A long, largely nonpolar surface edged with polar side chains poses two problems at once: a binder must cover the hydrocarbon closely, and it must compensate any polar group it deprives of water. The target here, a phosphohydrolase from Eubacteriales, presents such a surface, built mostly from helices.

Target sequence: MAVRDRQGMRILEFDLSTELNHGICVSNLAYDVGQELKLSQEECYQLAIAGMLHDIGKLRLTGYINGDEQDPLLIEELKYVRMHSTLGYEELKEQGYSQFVLDSVLYHHENYDGSGYPTNLAGEEIPIGARVLRVCDVFCALTSDRPYRKAFETETAIELMIEEVKNFDMKVFIAFQRAVHK

Starting binder, a 70-residue minibinder: RRKKYQDRIVELFHQLAKILKIVLKMKDEEDDDDDDDEKRKLKKKLEEKLEEFNEVVAEAQEEEEEEEER

Predicted structure:
Amino acid sequence: MAVRDRQGMRILEFDLSTELNHGICVSNLAYDVGQELKLSQEECYQLAIAGMLHDIGKLRLTGYINGDEQDPLLIEELKYVRMHSTLGYEELKEQGYSQFVLDSVLYHHENYDGSGYPTNLAGEEIPIGARVLRVCDVFCALTSDRPYRKAFETETAIELMIEEVKNFDMKVFIAFQRAVHK
Amino acid sequence: RRKKYQDRIVELFHQLAKILKIVLKMKDEEDDDDDDDEKRKLKKKLEEKLEEFNEVVAEAQEEEEEEEER
Repeated sequence: MAVRDRQGMRILEFDLSTELNHGICVSNLAYDVGQELKLSQEECYQLAIAGMLHDIGKLRLTGYINGDEQDPLLIEELKYVRMHSTLGYEELKEQGYSQFVLDSVLYHHENYDGSGYPTNLAGEEIPIGARVLRVCDVFCALTSDRPYRKAFETETAIELMIEEVKNFDMKVFIAFQRAVHK
Repeated sequence: RRKKYQDRIVELFHQLAKILKIVLKMKDEEDDDDDDDEKRKLKKKLEEKLEEFNEVVAEAQEEEEEEEER
């Protein structure tokens, strides 16, 4: 267990290997789900790219966390709401990625029932790429080893996701199940 | 501070995205028999991107080691 407590900082420890493996998992799964949904081949390429890059905004969070330790709870609340997906959007916009990728990354934490962020989009207001990434992100997180939790088996992860099924587009969730059971 | 290290890691993810698109196109071209030159161009482009990726990783590792020594 690699806990970094140098200046009282903790919680948001960056691990390059974990972030790379997660990006790869989400990328591969999002590509397959896009194919199950019969999206165009270009859209499937863009889903794979968005999956690889969806958490890139975390890399900018480290700079903010290290800069102000006097009020970590307030900083975490603001950064949680804005930085993870918004900073990723801004990074990718500067690099000229497609609007499909930008929207997918910006909204990949929106929940189908309107309970997500950053703008509480609901239903089909959420871009299709973001709806796909939402499912893939949760599954890949559940099926990956974490510092404090072993990976769940595929069927256990799916059962856990069903408990929160309101977060997901059902057409996307069905396509995802076809992709993982092929 | 650690901004240079962050910038190198961000670049690493951008290079991975470029590599990923090339790999996916290579898989799709396997099903299309009309142009072996296109497959060779994609393979060469992939090799070039992998070299760039390895350079970014090496630079990031050097920066991390220097910070640990401080």

Nothing here has been made or tested, and all structures and binding effects are predictions. The binder lays its first helix along the site, and swaps fall in that helix unless noted. Each variant is compared with the parent, the best design so far, and its swaps are carried forward only if it does better.

Binding-wise, the A17S variant is predicted to be impaired. Like alanine, serine touches the target's L53, and it adds a hydrogen bond to the target's Y97. That bond may not repay the cost of stripping water from a hydroxyl in nonpolar surroundings.

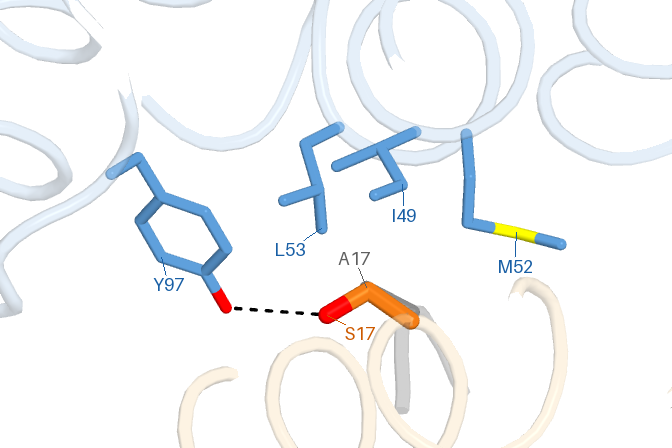
A17S near the target's I49, M52, L53 and Y97, with the old side chain gray, the new one orange and target residues blue. Here and below, any dashes link polar atoms that lie close in one sampled model; the text follows the consensus of the predictions, so the two can differ.

In the L24I, K25R variant, the modelled bond with the target is weaker than in the parent. Both positions keep their target partners, Y31 and Y45 for the first and Y45 for the second. Elsewhere, the binder's K21 loses its salt bridge to the target's E42, and the binder's L20 leaves the target's A48. Neither swap can be blamed individually.

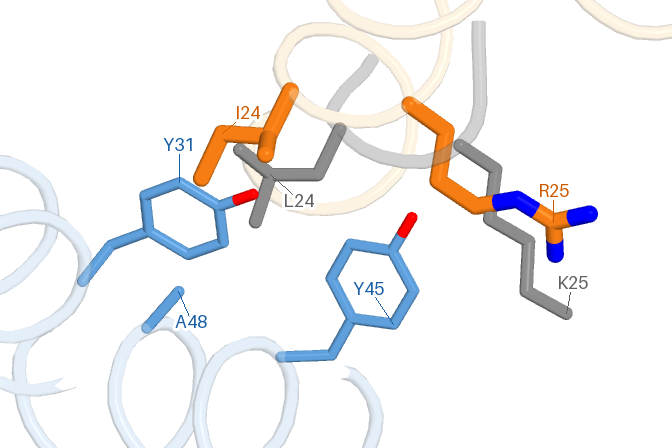
L24I and K25R beside the target's Y31, Y45 and A48.

For K25E, the computed verdict is a loss. Lysine rests against the target's Y45, whereas glutamate finds no lasting partner, and the binder's K21 lets go of the target's E42 and I49. A long, cationic side chain probably suits the aromatic ring better than a carboxylate does.

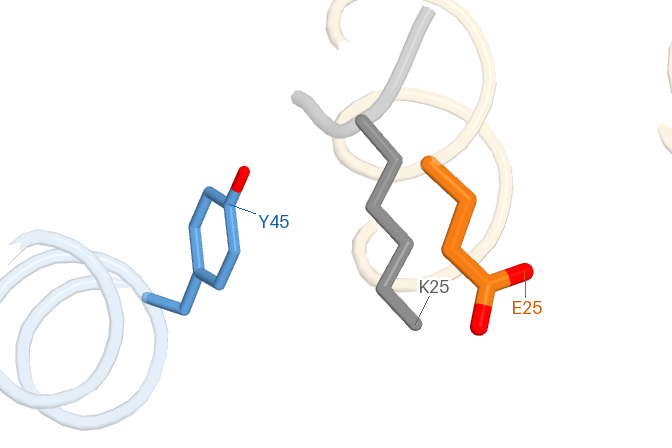
K25E beside the target's Y45.

Predicted binding is impaired in the L16T, L20Y variant. Threonine retains leucine's contact with the target's M52. Tyrosine keeps the target's A48 and M52, reaches S27 and hydrogen-bonds to N28, but the binder's K21 again loses its salt bridge. The polar ring may fit poorly, or threonine may weaken the helix.

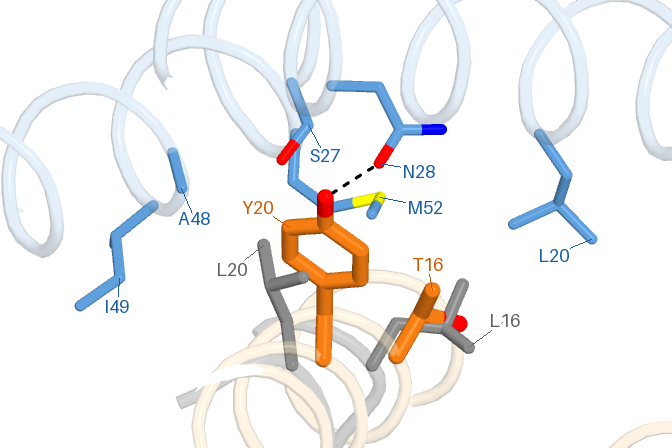
L16T and L20Y among the target's L20, S27, N28, A48, I49 and M52.

In the I9V variant, the expected bond with the target is about as strong as in the parent. Valine keeps the target's L59 and exchanges its L16 for F14. This nonpolar patch seems able to accommodate either branched side chain.

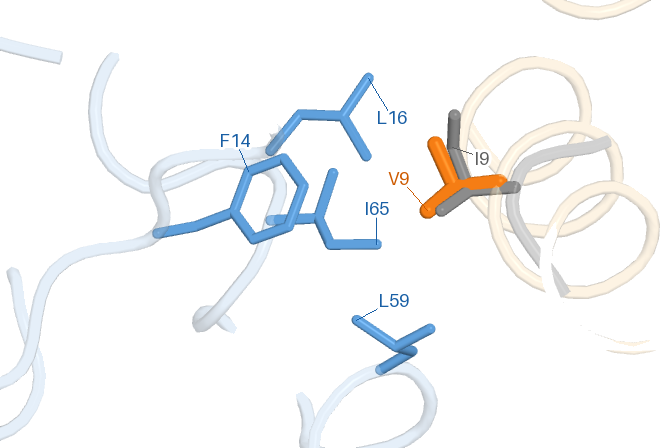
I9V among the target's F14, L16, L59 and I65.

The pair R2H, A17V registers as a predicted loss. Position 2 only grazes the target with either residue. Valine extends alanine's contact with the target's L53 to I49, M52 and Y97, but the binder's H14 stops packing against Y97 and its K21 loses the salt bridge. The extra bulk may displace these neighbors, though its effect is not isolated.

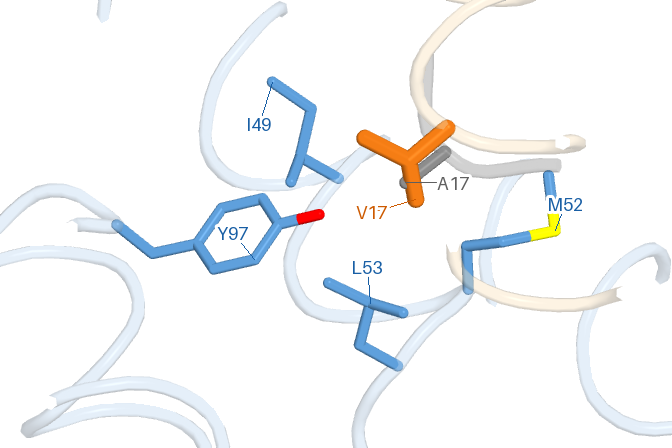
A17V among the target's I49, M52, L53 and Y97.

Binding-wise, the H14V, D28N variant is predicted to be severely impaired, and no reliable bound arrangement emerges. In the parent, H14 lies against the target's I56 and Q95 and hydrogen-bonds to E91 and Y97, while D28 hydrogen-bonds to the target's Q41 and Y45. Valine has neither a ring nor a polar group, making it the likelier, though unproven, cause.

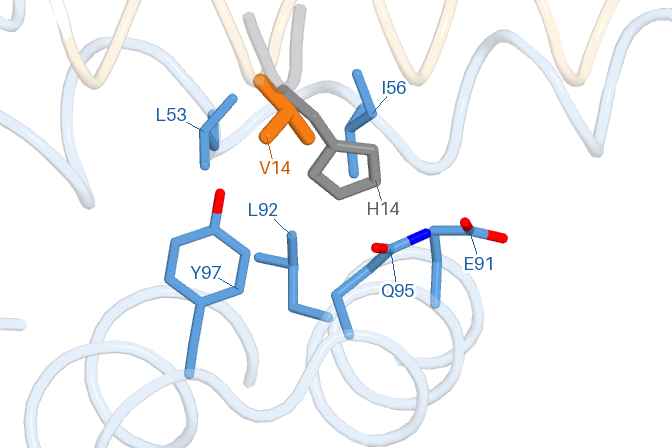
H14V at the site formed by the target's L53, I56, E91, L92, Q95 and Y97.

In the L24H, D28H variant, the modelled bond is stronger, and this design becomes the parent. H24 preserves leucine's packing against the target's Y31 and Y45 and adds a hydrogen bond to N28. H28 gives up aspartate's hydrogen bonds and simply leans on the target's Q41. A small polar ring plausibly suits the mix of aromatic and amide groups around position 24, although the swaps share the credit. The gain comes despite the loss of the binder's K21 salt bridge.

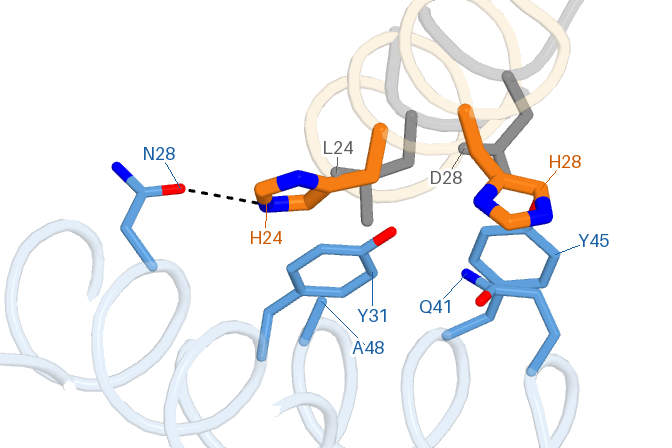
L24H and D28H beside the target's N28, Y31, Q41, Y45 and A48.

For L20K, the computed verdict is a loss. Leucine now sits against the target's I24 and M52. Lysine abandons both for S27 and a hydrogen bond to N28, while the binder's H24 loses its own bond to that asparagine. The variant apparently sacrifices nonpolar packing merely to exchange one hydrogen bond for another.

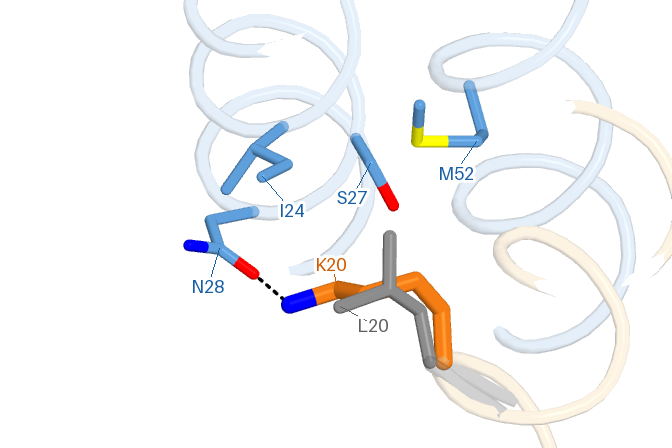
L20K near the target's I24, S27, N28 and M52.

Predicted binding is greatly impaired in the A17I, H24W variant, which cannot be placed on the target with confidence. The parent's A17 nestles against the target's I49, M52 and L53, and its H24 fits among N28, Y31 and Y45. Both replacements are larger, so crowding at either position is plausible.

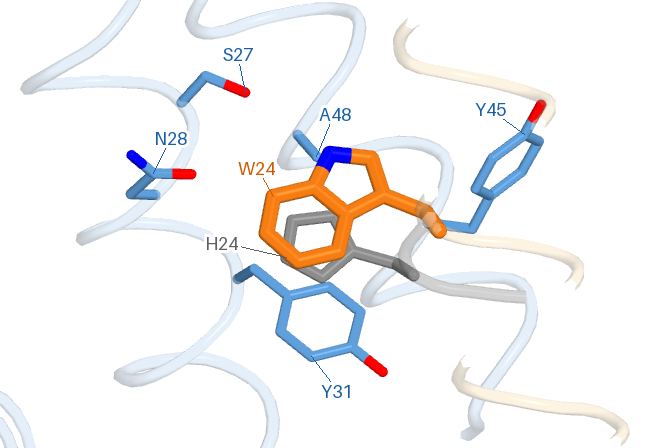
H24W at the site formed by the target's S27, N28, Y31, Y45 and A48.

In the Q6R, E64D variant, the expected bond is about as strong as in the parent. Glutamine touches the target's I65 and hydrogen-bonds to R60 and the backbone of L59; arginine retains only packing on L59. The binder's D7 also loses its salt bridge to R60, although the binder's K3 no longer sits near that like charge. Position 64, on the second helix, goes from no steady contact to brushing the target's M9. These polar contacts may be worth less than they appear.

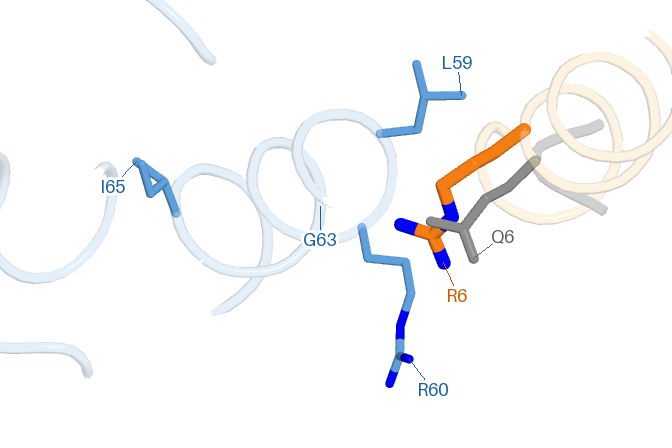
Q6R near the target's L59, R60, G63 and I65.

The pair L16Q, K18D registers as a predicted gain and is carried forward. Glutamine keeps leucine's contact with the target's M52 and adds I24, perhaps packing through its methylene groups while its amide stays near water. Lysine at position 18 only skims the target's Y97, and aspartate holds no steady contact. Either swap could be responsible.

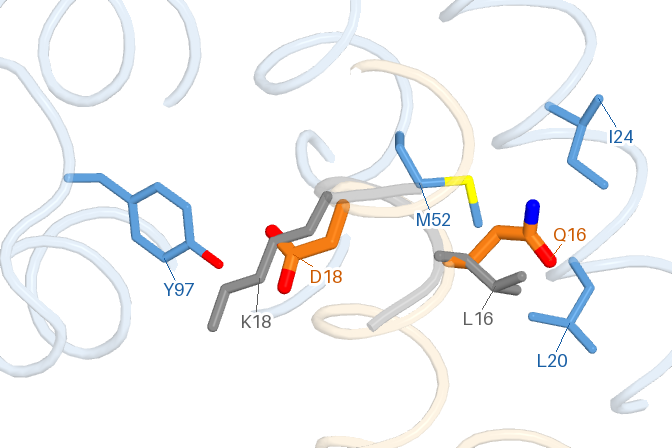
L16Q and K18D near the target's L20, I24, M52 and Y97.

Binding-wise, the E64K variant is predicted to be improved, and it becomes the parent. Neither residue at this second-helix position engages the target steadily, so direct contacts offer no explanation. The effect may be indirect: the binder's R2 gains a backbone hydrogen bond with the target's N66, and its K3 is no longer close to the target's positive R60.

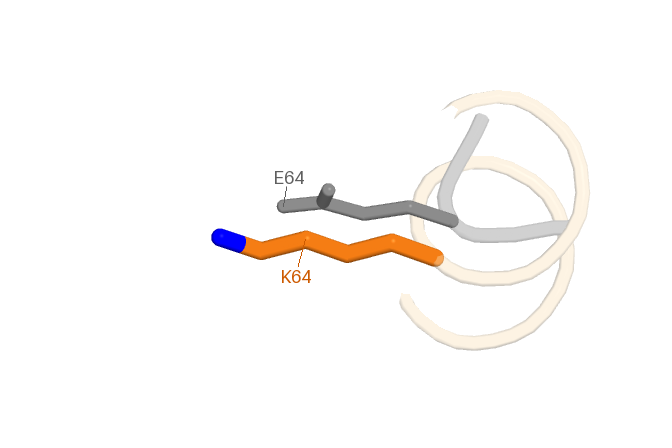
E64K, with no target residue close enough to be drawn.

In the D7E, L12V variant, the modelled bond is weaker than in the parent. Glutamate fails to keep aspartate's salt bridge to the target's R60, while position 12 goes from grazing the target's L16 to packing against its L20. The binder's R2, Y5 and Q6 also lose interactions with the target's N66, I65 and R60, respectively, suggesting that this whole end of the helix loosens.

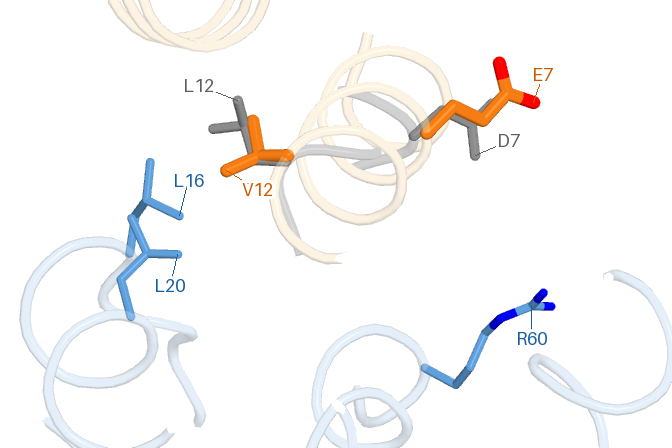
D7E and L12V near the target's L16, L20 and R60.

For H14Y, E67I, the computed verdict is neutral. Tyrosine keeps histidine's hydrogen bond to the target's E91, loses the one to Y97, and trades packing on I56 for L53 and L92. On the second helix, position 67 gives up a faint contact with the target's N66. Position 14 seems to accept another ring that can donate a hydrogen bond.

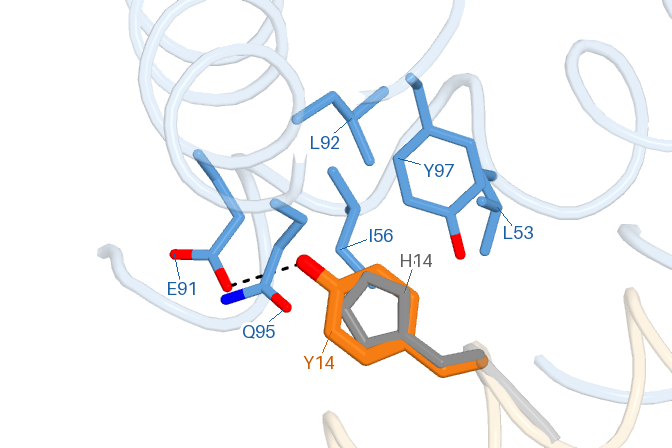
H14Y among the target's L53, I56, E91, L92, Q95 and Y97.

Predicted binding is severely impaired in the K21E variant, which yields no trustworthy complex. The parent's lysine lies across the target's Y45 and I49, though it no longer forms a salt bridge with E42. Glutamate probably covers this surface less well and is repelled by that nearby carboxylate.

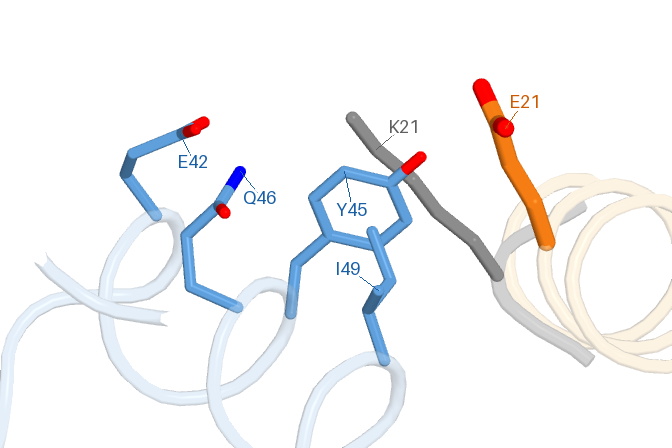
K21E at the site formed by the target's E42, Y45, Q46 and I49.

The best design overall carries L16Q, K18D, L24H, D28H and E64K. It is predicted to bind far better than the start, with a confidently modelled interface.

Final sequence: RRKKYQDRIVELFHQQADILKIVHKMKHEEDDDDDDDEKRKLKKKLEEKLEEFNEVVAEAQEEKEEEEER

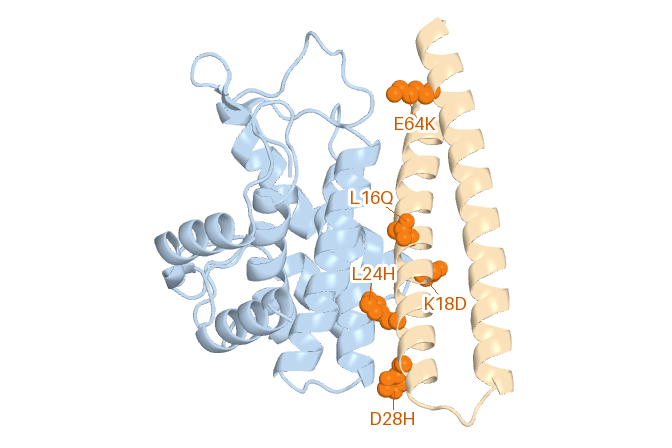
The whole final complex, with the target pale blue, the binder pale orange and side chains that differ from the start as orange spheres.

For this target, the predictions favor a helix with a nonpolar stripe and well-placed polar edges. The binder's I9, V10, F13, A17 and L20 cover the target's leucines, isoleucines and M52. Position 9 tolerates valine, while position 17 fares best as alanine and position 20 as leucine. Position 14 appears to need a ring that hydrogen-bonds to the target's E91. Lysines at binder positions 21 and 25 suit the target's Y45, and the binder's Q6 and D7 engage the target's R60, though with some latitude. Histidines at positions 24 and 28 are favored as a pair, as are Q16 and D18, and lysine is favored at position 64, outside the contact surface.

The predictions argue against acidic residues at binder positions 21 and 25, polar replacements at 17 and 20, and, less certainly, added bulk at 17 or 24. A new hydrogen bond is no guarantee of better modelled binding, especially when it comes at the expense of nonpolar packing.